The target is a thioesterase from Aeromicrobium sp. PE09-221.

Target sequence: MPIPADHARWWSTTMPVWRTSVDVLGHMTAAHYAAIYEEVSMEFFSAITGQEDPSYVNAQTTIDYRREVLHRLSPIEIRVAITRMDDSSFEMTMVLLNREQSVCSMARNHYVAWDRFERGRRSLTASEYRALQEHLAIQQE

Starting nanobody, numbered sequentially along the chain: QVQLQESGGGLVQAGGSLRLSCAASGSTFNLIFMGWYRQAPGKQREFVAISGTRVTNYAGSVKGRFTISRDNAKNTVYLQMNSLEPEDTAVYYCNVLTRREEYWGQGTQVTVSA

In silico complex, binder last:
Amino acid sequence: MPIPADHARWWSTTMPVWRTSVDVLGHMTAAHYAAIYEEVSMEFFSAITGQEDPSYVNAQTTIDYRREVLHRLSPIEIRVAITRMDDSSFEMTMVLLNREQSVCSMARNHYVAWDRFERGRRSLTASEYRALQEHLAIQQE
Amino acid sequence: QVQLQESGGGLVQAGGSLRLSCAASGSTFNLIFMGWYRQAPGKQREFVAISGTRVTNYAGSVKGRFTISRDNAKNTVYLQMNSLEPEDTAVYYCNVLTRREEYWGQGTQVTVSA
């Protein structure tokens, strides 16, 4: 997974590196990477749509580990952009950096818009589409 | 400052069930993750389960037997433990991760007899 050239311009948030999130070697565990990426995804959706719980289903997650995340290089920054979208689904790419601005990990999530009441795939609303489109990354492939 | 109160531990026969609870009180703004760890005598503390806003994750040894759930209105996390085995015997600790600090409960003993 190549590092996106424009990630410095992406929406971002920070989190601490907790002592409980690292193993005996001082490295963040796979379980905590996954938990952090999903939590950041929820924060991003809330920020761009204004909804606390927009109905998107994560159909696939890919996580790339490049450099260990260490407690002493807390906090981490997670940068988020949309890297592909259509009428009912989108791909989110996240870049995780330590305090020294080194890229430690990347994640790619594939989301499908979901109708809770009909319990099936739905189209993105015009408002949702516009919000996601405002966060499209410069094309990578 | 967050205070944690665990309950629900005890003695149970193999194959039985227990439900642990952990209530967080105090400055409960910024709660991100709530979870459970355990420590058997002579062993290091090990991960059991974690719950964020929508994500859950489990240790492989408890998948399919344990279920973590969360009541955000009460700032309480639960661990439903089914099909208990003697190897599940441990002190179970509640863990809470916030954007500033991490907190641990006092622990509650779970003992599974053969």

All structures and binding outcomes here are computed predictions, with no affinity measurements behind them.

## Step 1: N95Y

Q: With the starting nanobody as the template, what does N95Y in CDR3 do?

A: Predicted affinity decreases, so the template stays. N95 only grazes target T20, and the tyrosine variant cannot be placed reliably on the target. There may be too little room for an aromatic ring.

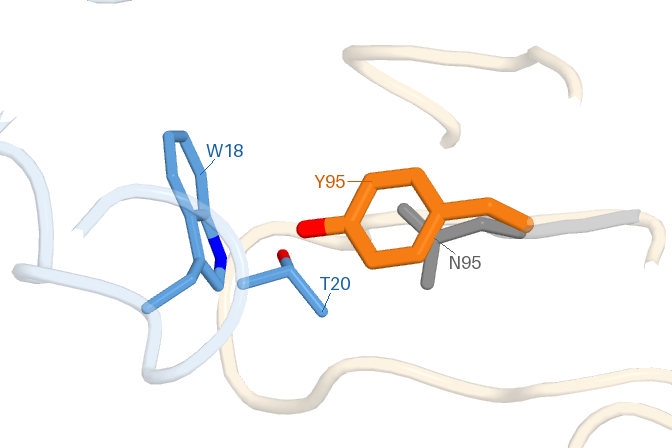
N95Y laid onto the template's pose near target W18 and T20, with the old side chain gray, the new one orange and target residues blue. Only one of the repeated predictions is pictured each time, with dashes for its possible hydrogen bonds; a bond that most other predictions lack is treated as absent in the text.

## Step 2: I32K

Q: How does I32K in CDR1 fare?

A: It ranks lower and is dropped. I32 rests against target M15, W18 and E39, while the lysine variant has no dependable binding geometry. Lysine could in principle pair with that glutamate, but the methionine and tryptophan probably favor a nonpolar neighbor.

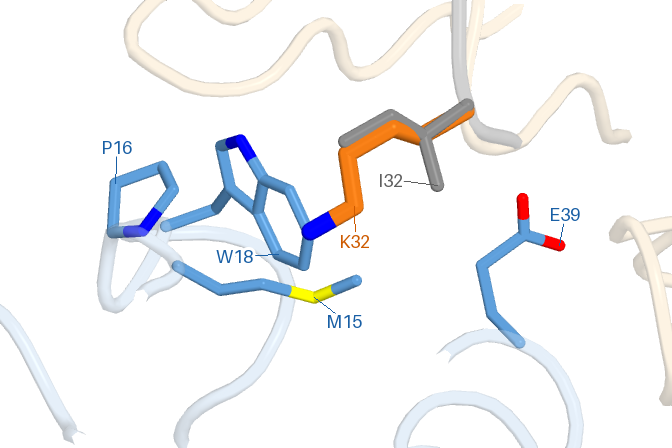
I32K laid onto the template's pose beside target M15, P16, W18 and E39.

## Step 3: G52R

Q: What follows from G52R in CDR2?

A: The variant is predicted to bind more weakly, so glycine stays. G52 makes marginal contact with target E39, and with arginine the binding mode becomes uncertain. The loop may need glycine's small size or backbone freedom more than a complementary charge.

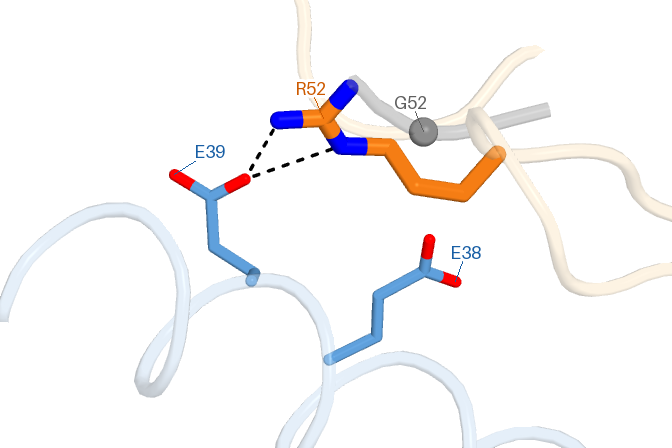
G52R with target E38 and E39.

## Step 4: V55D and E101Q

Q: What happens when V55D in CDR2 accompanies E101Q in CDR3?

A: The pair ranks lower and is discarded. In the template, V55 leans on target E38 and E101 brushes target W18; the variant has no reliable placement. Aspartate might be repelled by target E38, but the effects of the two substitutions cannot be separated.

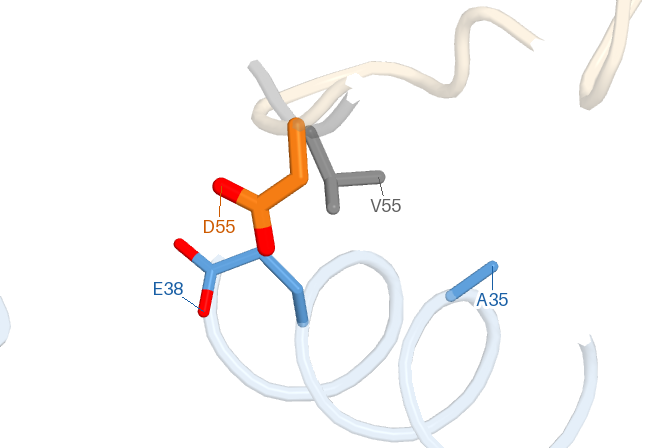
V55D laid onto the template's pose near target A35 and E38.

## Step 5: N95G and E102Y

Q: How do the CDR3 substitutions N95G and E102Y perform together?

A: They are predicted to diminish binding, and neither is kept. N95 hardly reaches target T20, but E102 lies against target W18 and R19 and hydrogen-bonds to the R19 and T20 backbone and the T20 side chain. The variant's pose is uncertain. Losing the carboxylate is a plausible cause, though glycine could also loosen the loop.

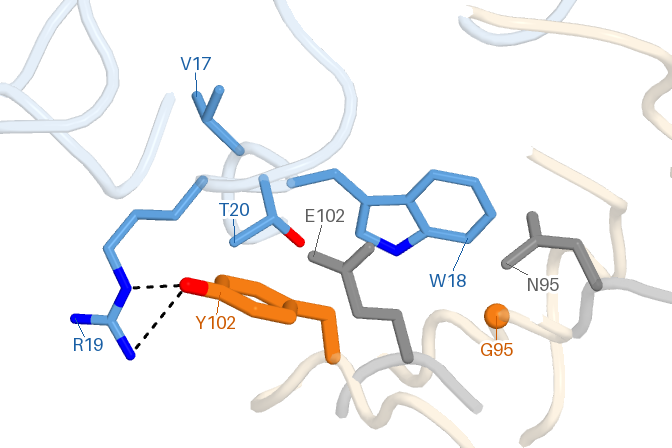
E102Y and N95G with target V17, W18, R19 and T20.

## Step 6: V55T

Q: What is the effect of V55T in CDR2?

A: Predicted affinity decreases, and valine stays. V55 sits against target E38, whereas the threonine variant yields no trustworthy complex. Threonine has nearly the same shape but swaps a methyl for a hydroxyl, suggesting that nonpolar character matters here.

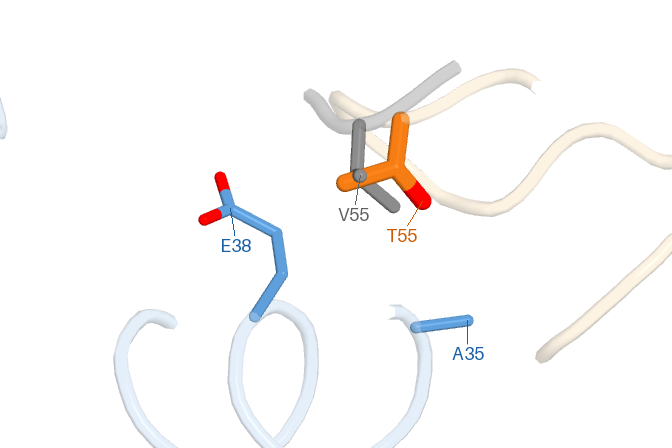
V55T beside target A35 and E38.

## Step 7: R54S

Q: Where does R54S in CDR2 rank?

A: It ranks lower, leaving the template unchanged. R54 lies along target M42 and forms a salt bridge with target D53. Serine may be too short to contact this surface, but without a reliable pose it is unclear which interaction matters.

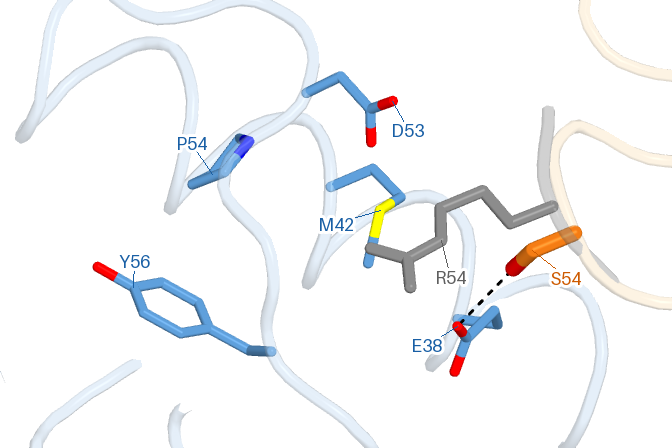
R54S with target E38, M42, D53, P54 and Y56.

## Step 8: E101N

Q: What does E101N in CDR3 do?

A: Predicted affinity is about the same, and the template keeps E101. Both glutamate and asparagine only skim target W18, so the charge at this position probably contributes little.

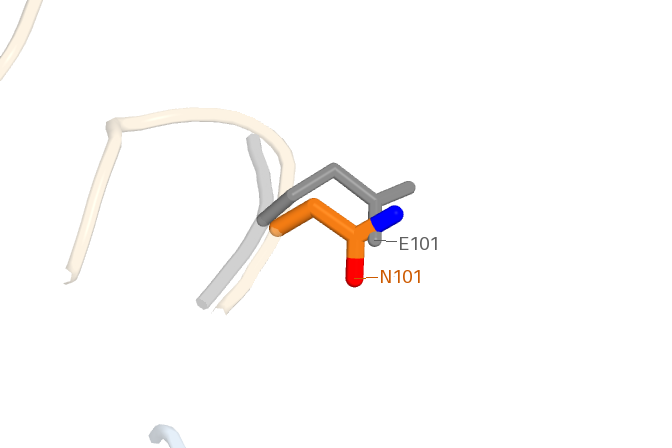
E101N, with no target residue near enough to draw.

## Step 9: N57Y

Q: How does N57Y in CDR2 fare?

A: It is predicted to boost binding and enters the template. N57 scarcely reaches target A31, whereas Y57 lies against both A31 and A34. These small alanines probably leave a flat, nonpolar patch of helix that an aromatic ring can cover.

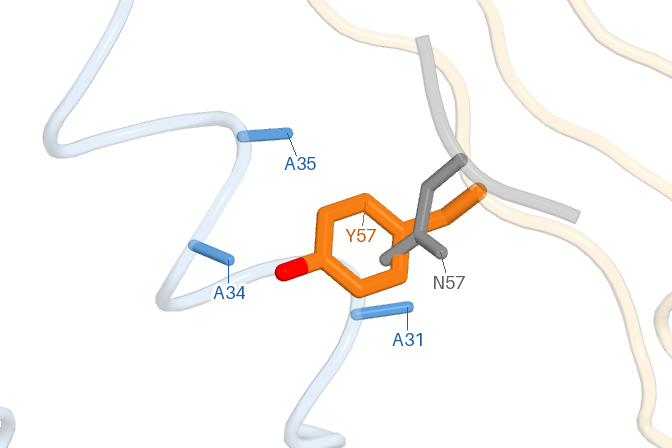
N57Y beside target A31, A34 and A35.

## Step 10: F33D

Q: With Y57 in place, what follows from F33D in CDR1?

A: Predicted affinity decreases sharply, and the substitution is rejected. F33 nestles among target W18, A35, I36 and E39, while the aspartate variant cannot be positioned with confidence. It likely gives up hydrophobic contact and buries a negative charge near the target's glutamate.

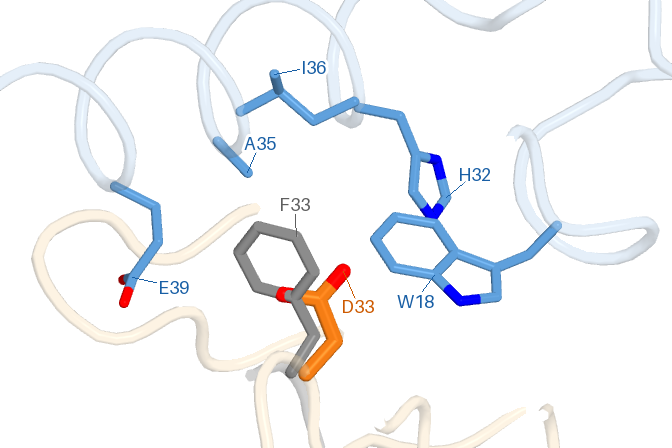
F33D laid onto the template's pose among target W18, H32, A35, I36 and E39.

## Step 11: E102R

Q: What is the effect of E102R in CDR3?

A: The variant ranks far lower, so glutamate stays. E102 contacts target W18 and R19 and hydrogen-bonds to the backbone of R19 and T20; no dependable pose emerges with arginine. A carboxylate can accept hydrogen bonds from backbone NH groups, a role the longer, positive side chain presumably cannot fill.

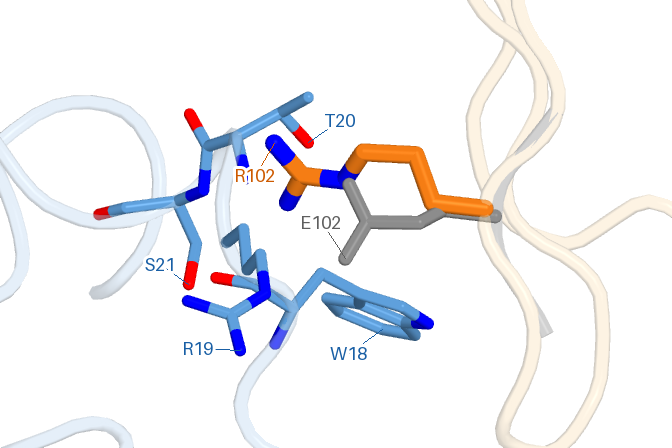
E102R laid onto the template's pose near target W18, R19, T20 and S21.

## Step 12: R99T

Q: How does R99T in CDR3 compare with the template?

A: It is predicted to bind more weakly and is dropped. R99 hydrogen-bonds to target T13 and the T14 backbone and forms a salt bridge with target E43. T99 merely grazes target P16. Elsewhere, binder I32 loses contact with target E39, and binder R54 loses both a hydrogen bond to the target's Y56 backbone and its proximity to like-charged target R116. Arginine's reach and charge appear useful at position 99.

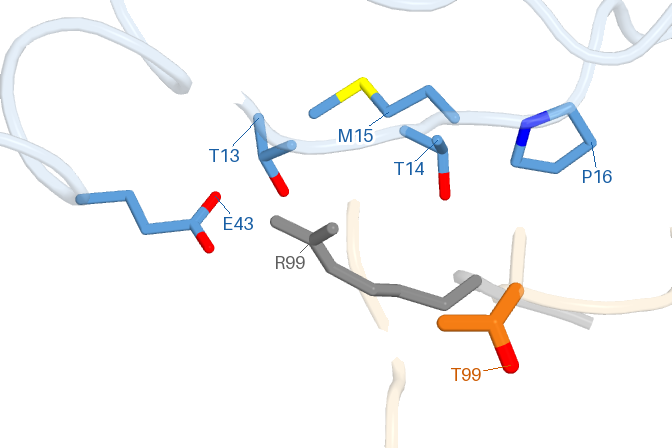
R99T with target T13, T14, M15, P16 and E43.

## Step 13: F33I

Q: What does F33I in CDR1 do?

A: Predicted affinity increases, and I33 joins the template. Isoleucine keeps the contacts with target W18 and A35 but gives up those with I36 and E39. Binder I50 gains contact with target A31, while binder R54 loses its hydrogen bond to the target's Y56 backbone. A smaller side chain that remains hydrophobic may let neighboring residues settle closer to the helix.

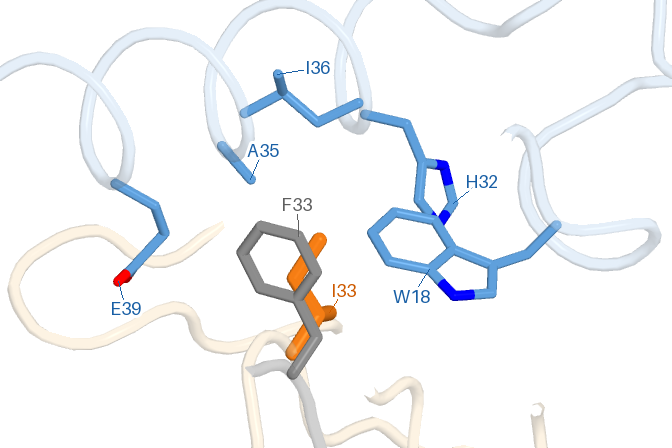
F33I among target W18, H32, A35, I36 and E39.

## Step 14: I33L and Y57S

Q: What happens when I33L in CDR1 is combined with Y57S in CDR2?

A: The variant is predicted to bind much more weakly, so I33 and Y57 stay. Leucine retains contact with target W18 and A35 and adds H32. Serine only brushes target A31, where tyrosine covers A31 and A34, and binder N95 loses its contact with target T20. Removing the ring is a plausible cause given step 9, but leucine's different shape may contribute too.

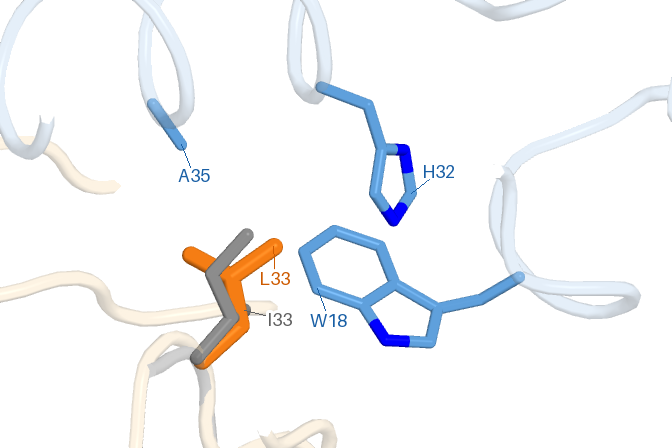
I33L with target W18, H32 and A35.

## Step 15: I50L and T98E

Q: How do I50L in CDR2 and T98E in CDR3 perform together?

A: The pair ranks about level with the template and is not adopted. Leucine preserves the contacts with target A31 and H32, and residue 98 still hydrogen-bonds through its backbone to target W18. Binder V55 gains contact with target A35, without evident benefit.

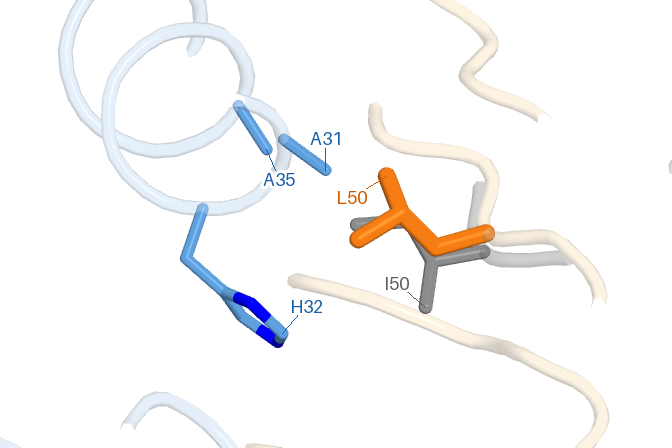
I50L beside target A31, H32 and A35.

## Step 16: T98N

Q: What follows from T98N in CDR3?

A: Predicted affinity hardly changes, so T98 stays. The backbone hydrogen bond to target W18 persists, which may explain why different side chains are tolerated. Binder T53 shifts its backbone bond from target E39 to E38, binder V55 gains one to E38, and binder R99 adds a salt bridge with target E39. These extra contacts bring no clear advantage.

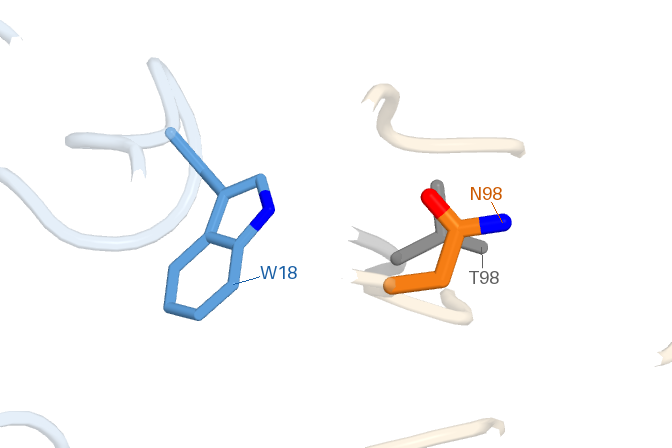
T98N beside target W18.

## Step 17: R54N

Q: Where does R54N in CDR2 rank?

A: It ranks about the same, and the template is unchanged. R54 contacts target E38 and M42 and pairs with target D53, but also sits near the target's positive R116. Asparagine instead touches and hydrogen-bonds to E38. The salt bridge seems dispensable, perhaps because the new bond and reduced repulsion compensate.

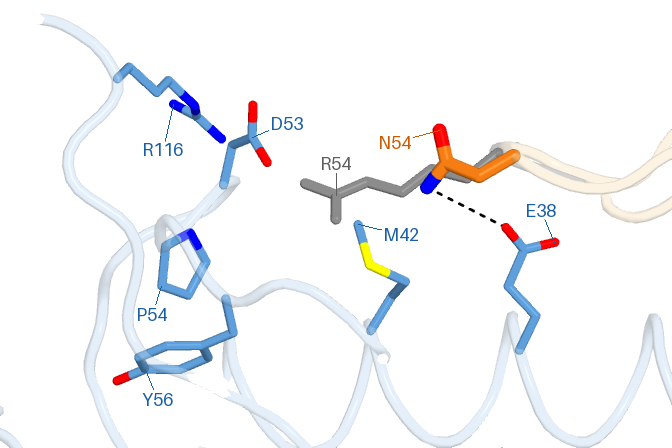
R54N with target E38, M42, D53, P54, Y56 and R116.

## Step 18: R54Y and T56I

Q: What do R54Y and T56I in CDR2 do together?

A: The variant is predicted to bind more tightly and becomes the template. Y54 rests on target E38 and makes a backbone hydrogen bond to it, giving up arginine's contacts with target M42 and D53 and its proximity to R116. Binder T53 trades its hydrogen bonds to target E39 for a backbone bond to E38, and binder V55 gains contact with target A34 and A35.

Binder residue 56 makes no lasting target contact before or after, though it could influence loop shape. CDR2 may now fit the helix better, but neither substitution can be credited alone.

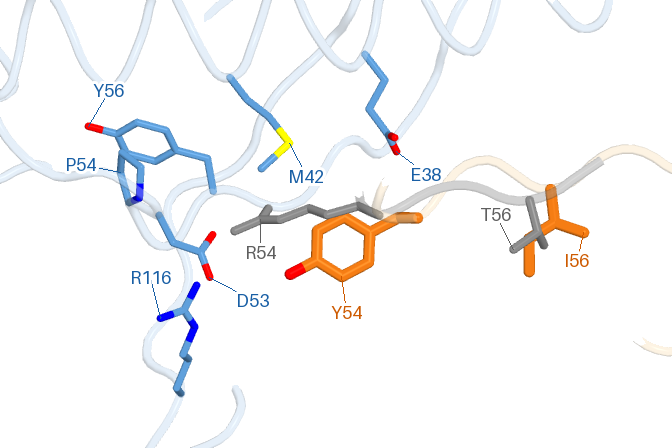
R54Y and T56I with target E38, M42, D53, P54, Y56 and R116.

## The final design and what the target favors

The best design carries F33I, R54Y, T56I and N57Y. It ranks far higher than the starting nanobody, and its interface is predicted with confidence.

Final sequence: QVQLQESGGGLVQAGGSLRLSCAASGSTFNLIIMGWYRQAPGKQREFVAISGTYVIYYAGSVKGRFTISRDNAKNTVYLQMNSLEPEDTAVYYCNVLTRREEYWGQGTQVTVSA

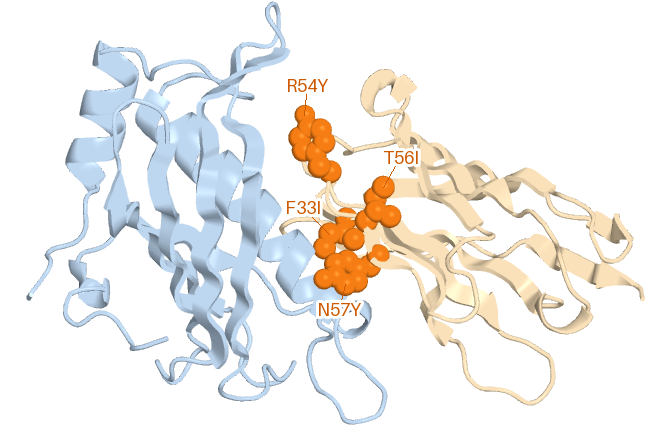
The whole final complex, with the target pale blue, the binder pale orange and side chains that differ from the start as orange spheres.

The predictions favor hydrophobic side chains around target W18, supplied by binder I32, I33 and L97. Isoleucine outranks phenylalanine at position 33. Along the target helix from A31 to E38, they favor an aliphatic residue at binder position 50, valine at 55 and an aromatic ring at 57, with backbone hydrogen bonds from binder positions 53 to 55 to target E38. Binder Y54 and I56 are supported only as a pair.

In CDR3, the predictions favor a long, positive side chain at 99 to reach target E39 and E43, and glutamate at 102 to hydrogen-bond with target R19 and T20. Binder N95 and framework residues Y37 and W104 also surround T20. Binder positions 98 and 101 appear more tolerant.

The changes they disfavor are lysine at 32, aspartate at 33, polar replacements at 55, bulky residues at 52 or 95, serine at 54, a short side chain at 99 and charge reversal at 102.